The target was a DUF899 domain-containing protein from Pseudomonadota.

Target sequence: MVPVEEHFSFTGPEGEVSLVDLFHGRRQLIVYCAMLEPGAAPCQGCSMVMDNIGHNIVHVNARDTTFVFTSPAPQSEIIALQKRMGWHTPWYTDHGRRFADAFDAGKGFAVNVFIRDDDNRVYRTYFTTDRGGELFDTNFRLLDLTPYGRQETWEDSPEGWPQSPPFEWWRMHDEYDR

Starting binder sequence: GVEELLREAERKFREFKRKVREQKRKGKKFSRASKYLLREIYDLILLAFKIAYPEEFPIVEDFQRKLNRFVNEVYR

Predicted complex (target, then binder):
Amino acid sequence: MVPVEEHFSFTGPEGEVSLVDLFHGRRQLIVYCAMLEPGAAPCQGCSMVMDNIGHNIVHVNARDTTFVFTSPAPQSEIIALQKRMGWHTPWYTDHGRRFADAFDAGKGFAVNVFIRDDDNRVYRTYFTTDRGGELFDTNFRLLDLTPYGRQETWEDSPEGWPQSPPFEWWRMHDEYDR
Amino acid sequence: GVEELLREAERKFREFKRKVREQKRKGKKFSRASKYLLREIYDLILLAFKIAYPEEFPIVEDFQRKLNRFVNEVYR
Repeated sequence: MVPVEEHFSFTGPEGEVSLVDLFHGRRQLIVYCAMLEPGAAPCQGCSMVMDNIGHNIVHVNARDTTFVFTSPAPQSEIIALQKRMGWHTPWYTDHGRRFADAFDAGKGFAVNVFIRDDDNRVYRTYFTTDRGGELFDTNFRLLDLTPYGRQETWEDSPEGWPQSPPFEWWRMHDEYDR
Repeated sequence: GVEELLREAERKFREFKRKVREQKRKGKKFSRASKYLLREIYDLILLAFKIAYPEEFPIVEDFQRKLNRFVNEVYR
């Protein structure tokens, strides 16, 4: 565990909050630092994580653990996206990516895990990014069971089924043509 | 400890790199077995983070960054 010495603040729908406040009174915290910049289109990879979390958040909360999203976008853009997608996971504005940059391995998304002690000292306990983030992608685990899998060009599969480049088929869940 | 977990992760990473490079050289697609091997490496990294002392945490981070750079090139 690594002590978190720097103080961080975020903006939620009800105003400014601290890193300790993101725990929502629980002892463990998972923060998904998403790539939503002000005015930018959403990241499809991040949206899959939000879709997969869904109602599972209540099972996580039942074990003294909070899961939240952060991103640089203002609350007005986050709320609009949540309404569009039917998402309810708490999502805070990380102004200028100050928090993500302190803990981010690169310029993409990152997952950071924290605990707090009885004195509200915060410790970082885990970090991942890139393909390490597949932990959150139940949709890929389901596809990996099937003969044709994700149907991506890297993947060895039975002959006669079309494949596409990795990542290029990803959409927001309301954008698939069906 | 962390040192033992990262030695195992490094051995698996060398195996992963060898398989991917051989498959690419032969014009073959990246196998599901290689994907599962990659998952095992990330699991070892997770275990290393869970037991890491503060001074070991950057060592585990640096290993993950090295792995990620190679994996990103594989998916290009």

Every structure and outcome described here is a computed prediction, and none rests on a binding measurement.

## Round 1: Y36N/F49Y

With Y36N/F49Y, both in helix 2, the binder ranked lower than the starting design. Y36 had only grazed the target's D144, while F49 had rested against its Y126 and F127. The variant could not be placed reliably on the target, so there were no new contacts to explain the decline. The starting design remained the current lead.

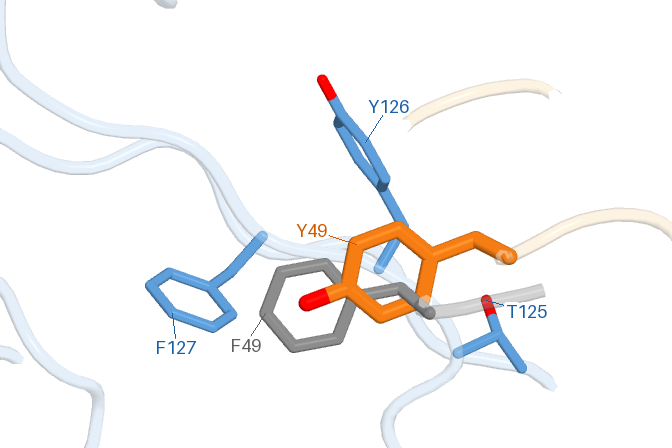
F49Y beside the target's T125, Y126 and F127, with the old side chain in gray, the new one in orange and target residues in blue. Throughout, dashed lines are the polar contacts of just the one model drawn; the text goes by what most predictions agree on, which may be fewer bonds.

## Round 2: R39M/P54S

R39M/P54S was predicted to boost binding. In helix 2, R39 had formed a salt bridge with the target's D144 but lay close to the like charges of R141 and R150. Neutral M39 merely brushed R141, so relief from repulsion may have outweighed the lost bridge. In helix 3, S54 made a hydrogen bond to the backbone of the target's M1, which proline had scarcely reached. Either replacement could have helped, and both entered the current lead.

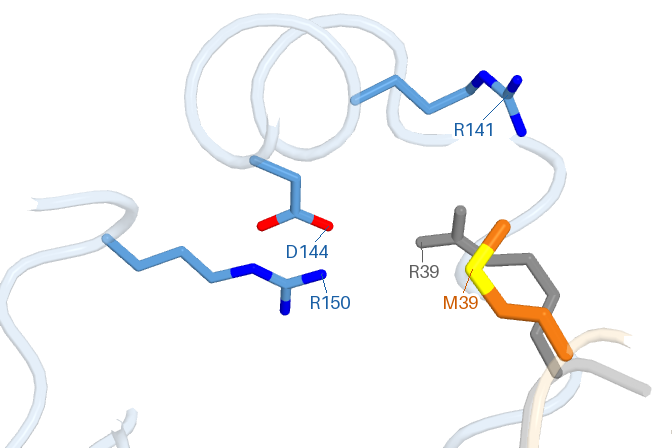
R39M with the target's R141, D144 and R150.

## Round 3: R32H/L46M

R32H/L46M, in helix 2, left the ranking about the same. R32 had donated hydrogen bonds to the target's backbone at T146 and P147, whereas the shorter H32 leaned on E155. M46 met the target's Y126 as leucine had. New hydrogen bonds, from the binder's Y42 to the G132 backbone and from its N72 to D130, may have offset the loss. Neither replacement was kept.

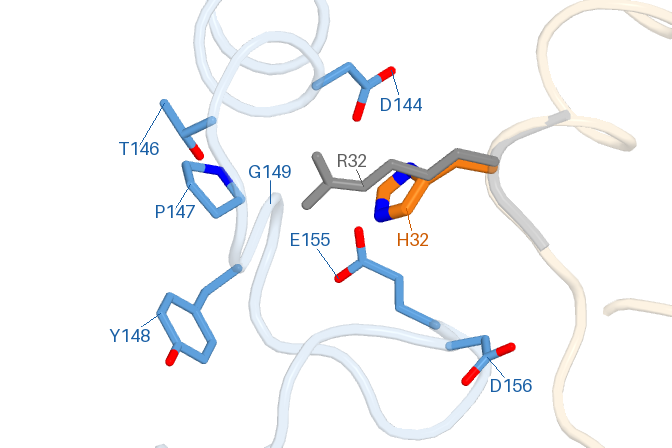
R32H with target residues D144, T146 to G149, E155 and D156.

## Round 4: K29E/R32L

The model judged K29E/R32L less likely to bind than the current lead. K29, in the loop before helix 2, had lain along the target's W154, E155 and D156 and hydrogen-bonded to Q163. E29 touched only W154, plausibly because a carboxylate suits that acidic stretch poorly. L32 also settled on W154, its nonpolar side chain unable to renew arginine's hydrogen bonds. The binder's F30 lost its backbone bond to D156, and the pair was dropped.

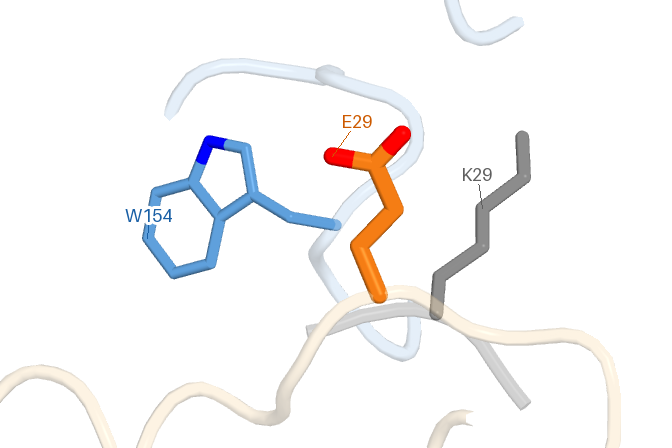
K29E near the target's W154, with the old binder superimposed on the new pose.

## Round 5: L46H/Q64N

L46H/Q64N ranked lower and was set aside. H46 added a hydrogen bond to the target's Y126 and a contact with L135, but burying a polar ring there may have cost more than it returned. In helix 3, Q64 had hydrogen-bonded to both the target's F127 backbone and T128. Asparagine, one methylene shorter, held only F127, offering another possible cause.

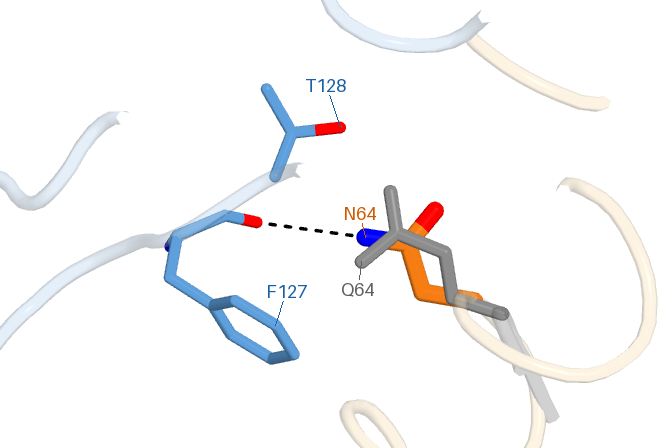
Q64N with the target's F127 and T128.

## Round 6: K29R/L46Y

The pair K29R/L46Y was predicted to diminish binding. R29 preserved the positive charge, yet of lysine's target partners it retained only W154, suggesting that shape mattered as well. Y46 still met the target's Y126, but the binder's F57 lost touch with that residue, perhaps displaced by the larger ring. The current lead stood.

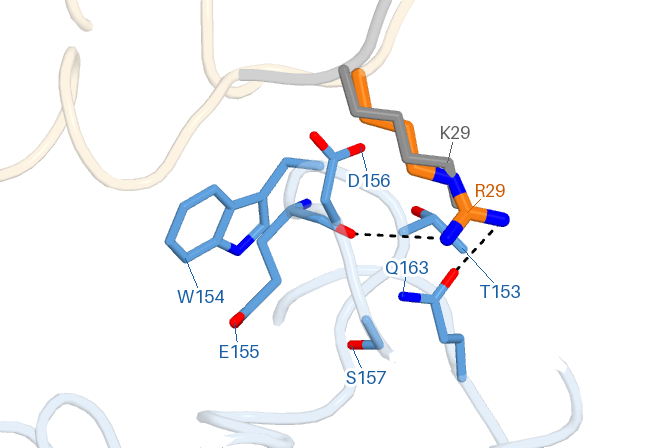
K29R with target residues T153 to S157 and Q163.

## Round 7: R32K/F57V

R32K/F57V ranked far lower than the current lead. K32 kept the hydrogen bond to the target's T146 backbone but released P147, consistent with an amine spanning less than a guanidinium group. In helix 3, F57 had covered the target's V2, R124, T125 and Y126, while the small V57 reached only V2. Separate parts of the interface thus thinned at once, and both replacements were discarded.

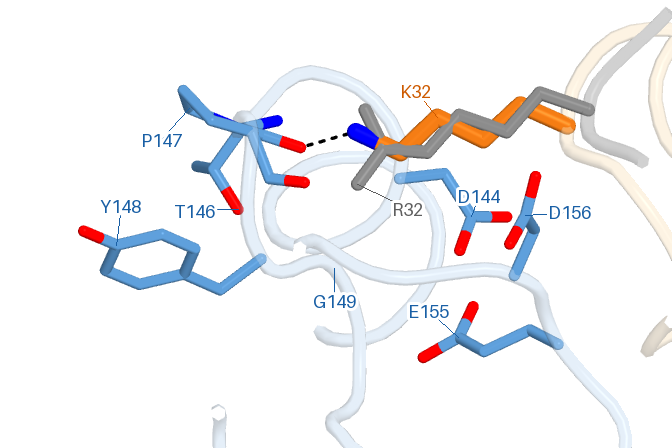
R32K with target residues D144, T146 to G149, E155 and D156.

## Round 8: R32I/F57D

R32I/F57D made binding less likely, by the model, and was not retained. I32 lacked arginine's hydrogen bonds and only skimmed the target's D144 and E155. D57 bonded to the backbone of the target's M1 and touched V2, but left the strand from R124 to Y126. A small charged group was probably a poor substitute for a broad ring, although the two replacements could not be judged separately.

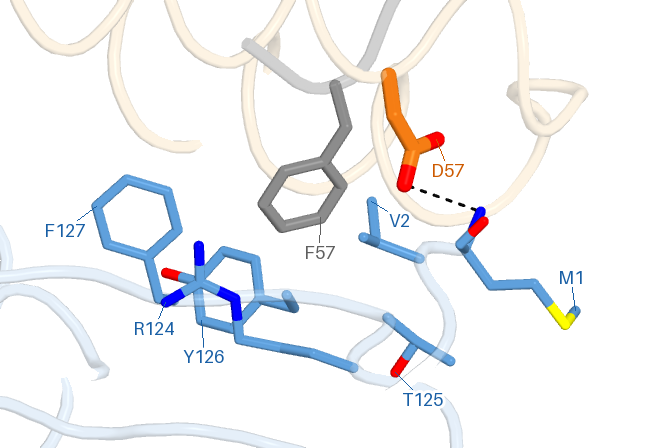
F57D with the target's M1, V2 and R124 to F127.

## Round 9: F30M/F49Y

Predicted binding was essentially unchanged by F30M/F49Y, so the current lead stayed. In the loop, M30 preserved F30's contact with the target's W154 and its backbone hydrogen bonds to W154 and D156, which need no particular side chain. Y49 rested on the target's Y126 as phenylalanine had. This apparent tolerance suggested that F49Y alone did not account for round 1.

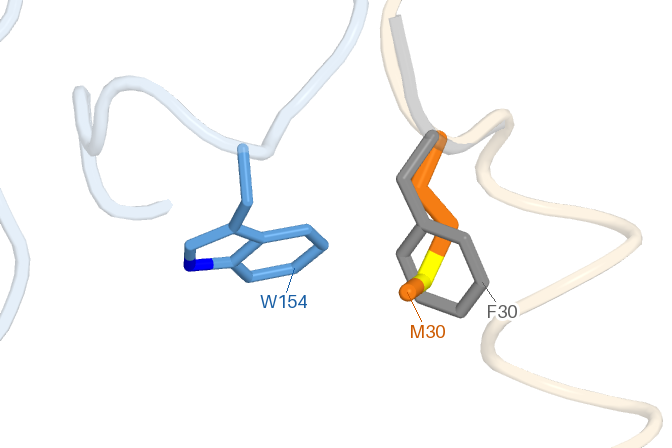
F30M with the target's W154.

## Round 10: A52E/F57Y

The design carrying A52E/F57Y ranked lower and went no further. A52, in the loop after helix 2, had shared a backbone hydrogen bond with the target's M1, whereas E52 hardly met it. Y57 touched M1 but gave up phenylalanine's contacts with V2 and the R124 to Y126 strand. The added hydroxyl may have fitted badly, though the lost backbone bond could also have contributed.

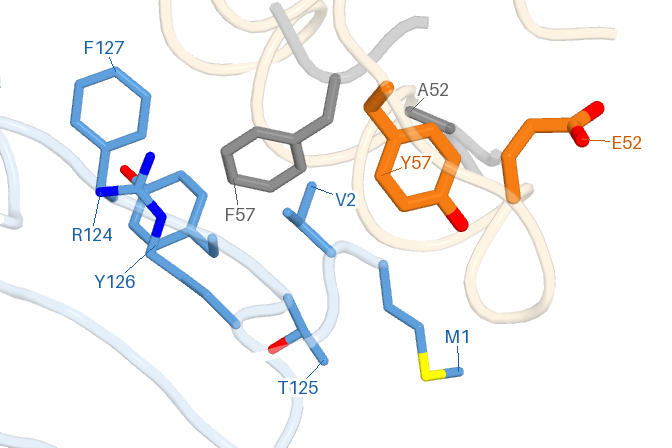
F57Y and A52E with the target's M1, V2 and R124 to F127.

## Round 11: K29H/Y75F

K29H/Y75F ranked about level with the current lead and was not adopted. H29 kept the target's W154 and exchanged lysine's other contacts for a hydrogen bond to the T153 backbone. Near the end of helix 3, F75 kept the target's R131 but lost W154 and F167. New hydrogen bonds from the binder's N68 and N72, to T129 and D130 respectively, may have compensated. The bond between the binder's F30 and D156 vanished here too, so its loss need not have explained round 4.

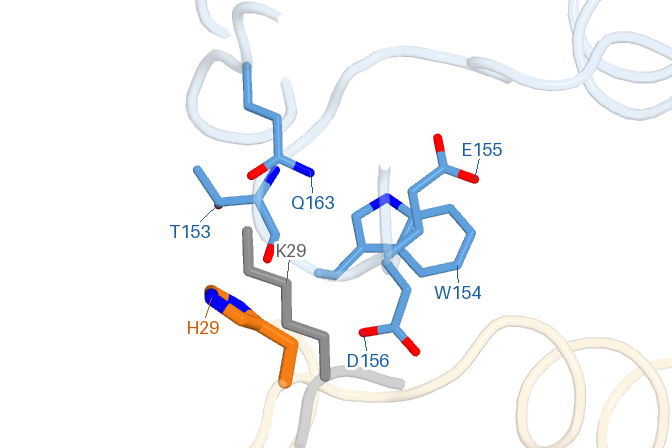
K29H with target residues T153 to D156 and Q163.

## Round 12: K35Y/Y36F

K35Y/Y36F, in helix 2, was predicted to boost binding greatly. K35 had placed a positive charge near the target's R150. Y35 removed that repulsion, hydrogen-bonded to E134 and R150, and laid its ring against R150 and W154. Tyrosine suits such mixed sites because its hydroxyl can both donate and accept hydrogen bonds. F36 sat more closely against the target's D144 than Y36 had. The contacts pointed mainly to Y35, but neither replacement was tested alone, and both joined the current lead.

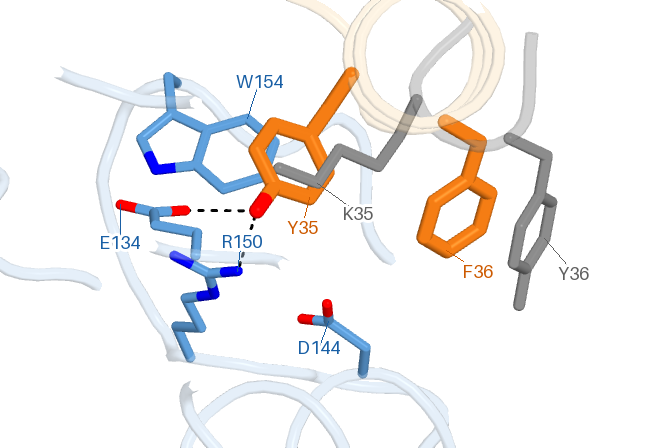
K35Y and Y36F with the target's E134, D144, R150 and W154.

## Round 13: R32K/F49Y

With R32K/F49Y, the design ranked far lower, and the current lead was retained. K32 maintained a salt bridge with the target's E155 but traded the backbone hydrogen bonds at T146 and P147 for one at D156. Y49 kept the target's Y126 and lost F127. Since R32K had also featured in the steep fall of round 7, while F49Y had been tolerated in round 9, lysine was the likelier cause. The contacts did not fully explain why histidine had fared better at position 32.

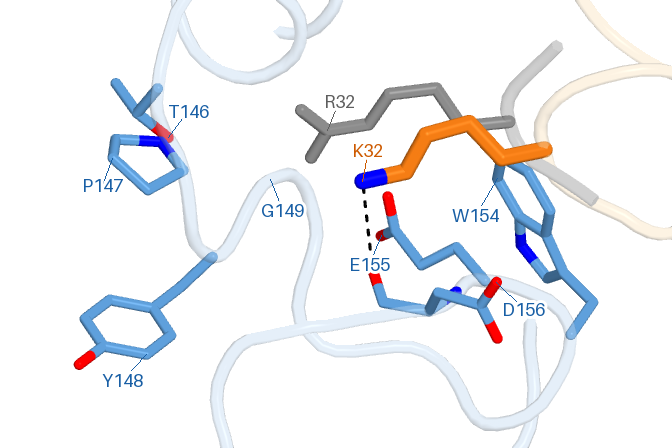
R32K with target residues T146 to G149 and W154 to D156.

## Round 14: D43E/V71S

D43E/V71S was more likely to bind, by the model, and became the current lead. In helix 2, E43 remained as marginal to the target's L135 as aspartate had been. In helix 3, S71 preserved valine's contact with the target's R131 and added a hydrogen bond to its backbone. That bond was a plausible source of the gain, though the binder's Y42 also acquired one to the G132 backbone.

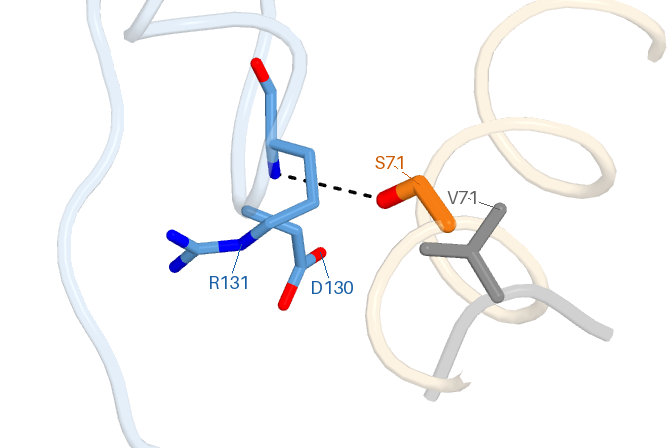
V71S with the target's D130 and R131.

## Round 15: A52Q/S71G

A52Q/S71G was predicted to diminish binding and was not carried forward. Q52 made fuller contact with the target's M1 than alanine had. G71, lacking a side chain, lost the hydrogen bond to R131 and most of that contact, and the binder's N68 lost its bond to T128. Glycine also tends to destabilize helices, which made it the more plausible cause.

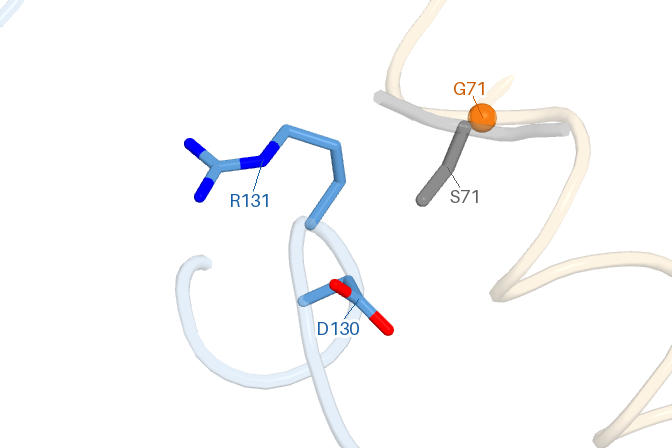
S71G with the target's D130 and R131.

## What the predictions favored

The best design came from round 14 and combined K35Y/Y36F/R39M/D43E/P54S/V71S. It ranked far higher than the start, with a confidently predicted interface.

Final binder sequence: GVEELLREAERKFREFKRKVREQKRKGKKFSRASYFLLMEIYELILLAFKIAYSEEFPIVEDFQRKLNRFSNEVYR

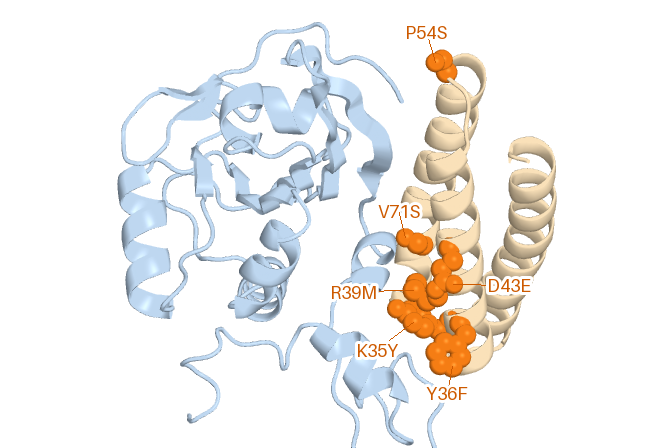
The final complex, with the target in pale blue, the binder in pale orange and side chains that differ from the start as orange spheres.

Near the target's R141 and R150, the predictions favored neutral binder residues over positive ones: tyrosine at 35, bridging E134 and R150, and methionine at 39. Along the acidic E155 and D156, they supported retaining K29 and R32, with arginine also gripping the backbone around T146. Histidine appeared tolerable at either position, as did methionine at 30, where the backbone supplied the hydrogen bonds.

The target's strand from R124 to F127 suited hydrophobic side chains at binder positions 46, 49 and 57, especially phenylalanine at 57. From T128 to R131, polar partners were favored, namely the binder's Q64, N68, S71 and N72, while its Y42 and Y75 flanked R131.

Replacements to avoid, each inferred from paired changes, included lysine or branched nonpolar residues at 32, glutamate or arginine at 29, histidine or tyrosine at 46, smaller or more polar residues at 57, a shorter amide at 64 and glycine at 71.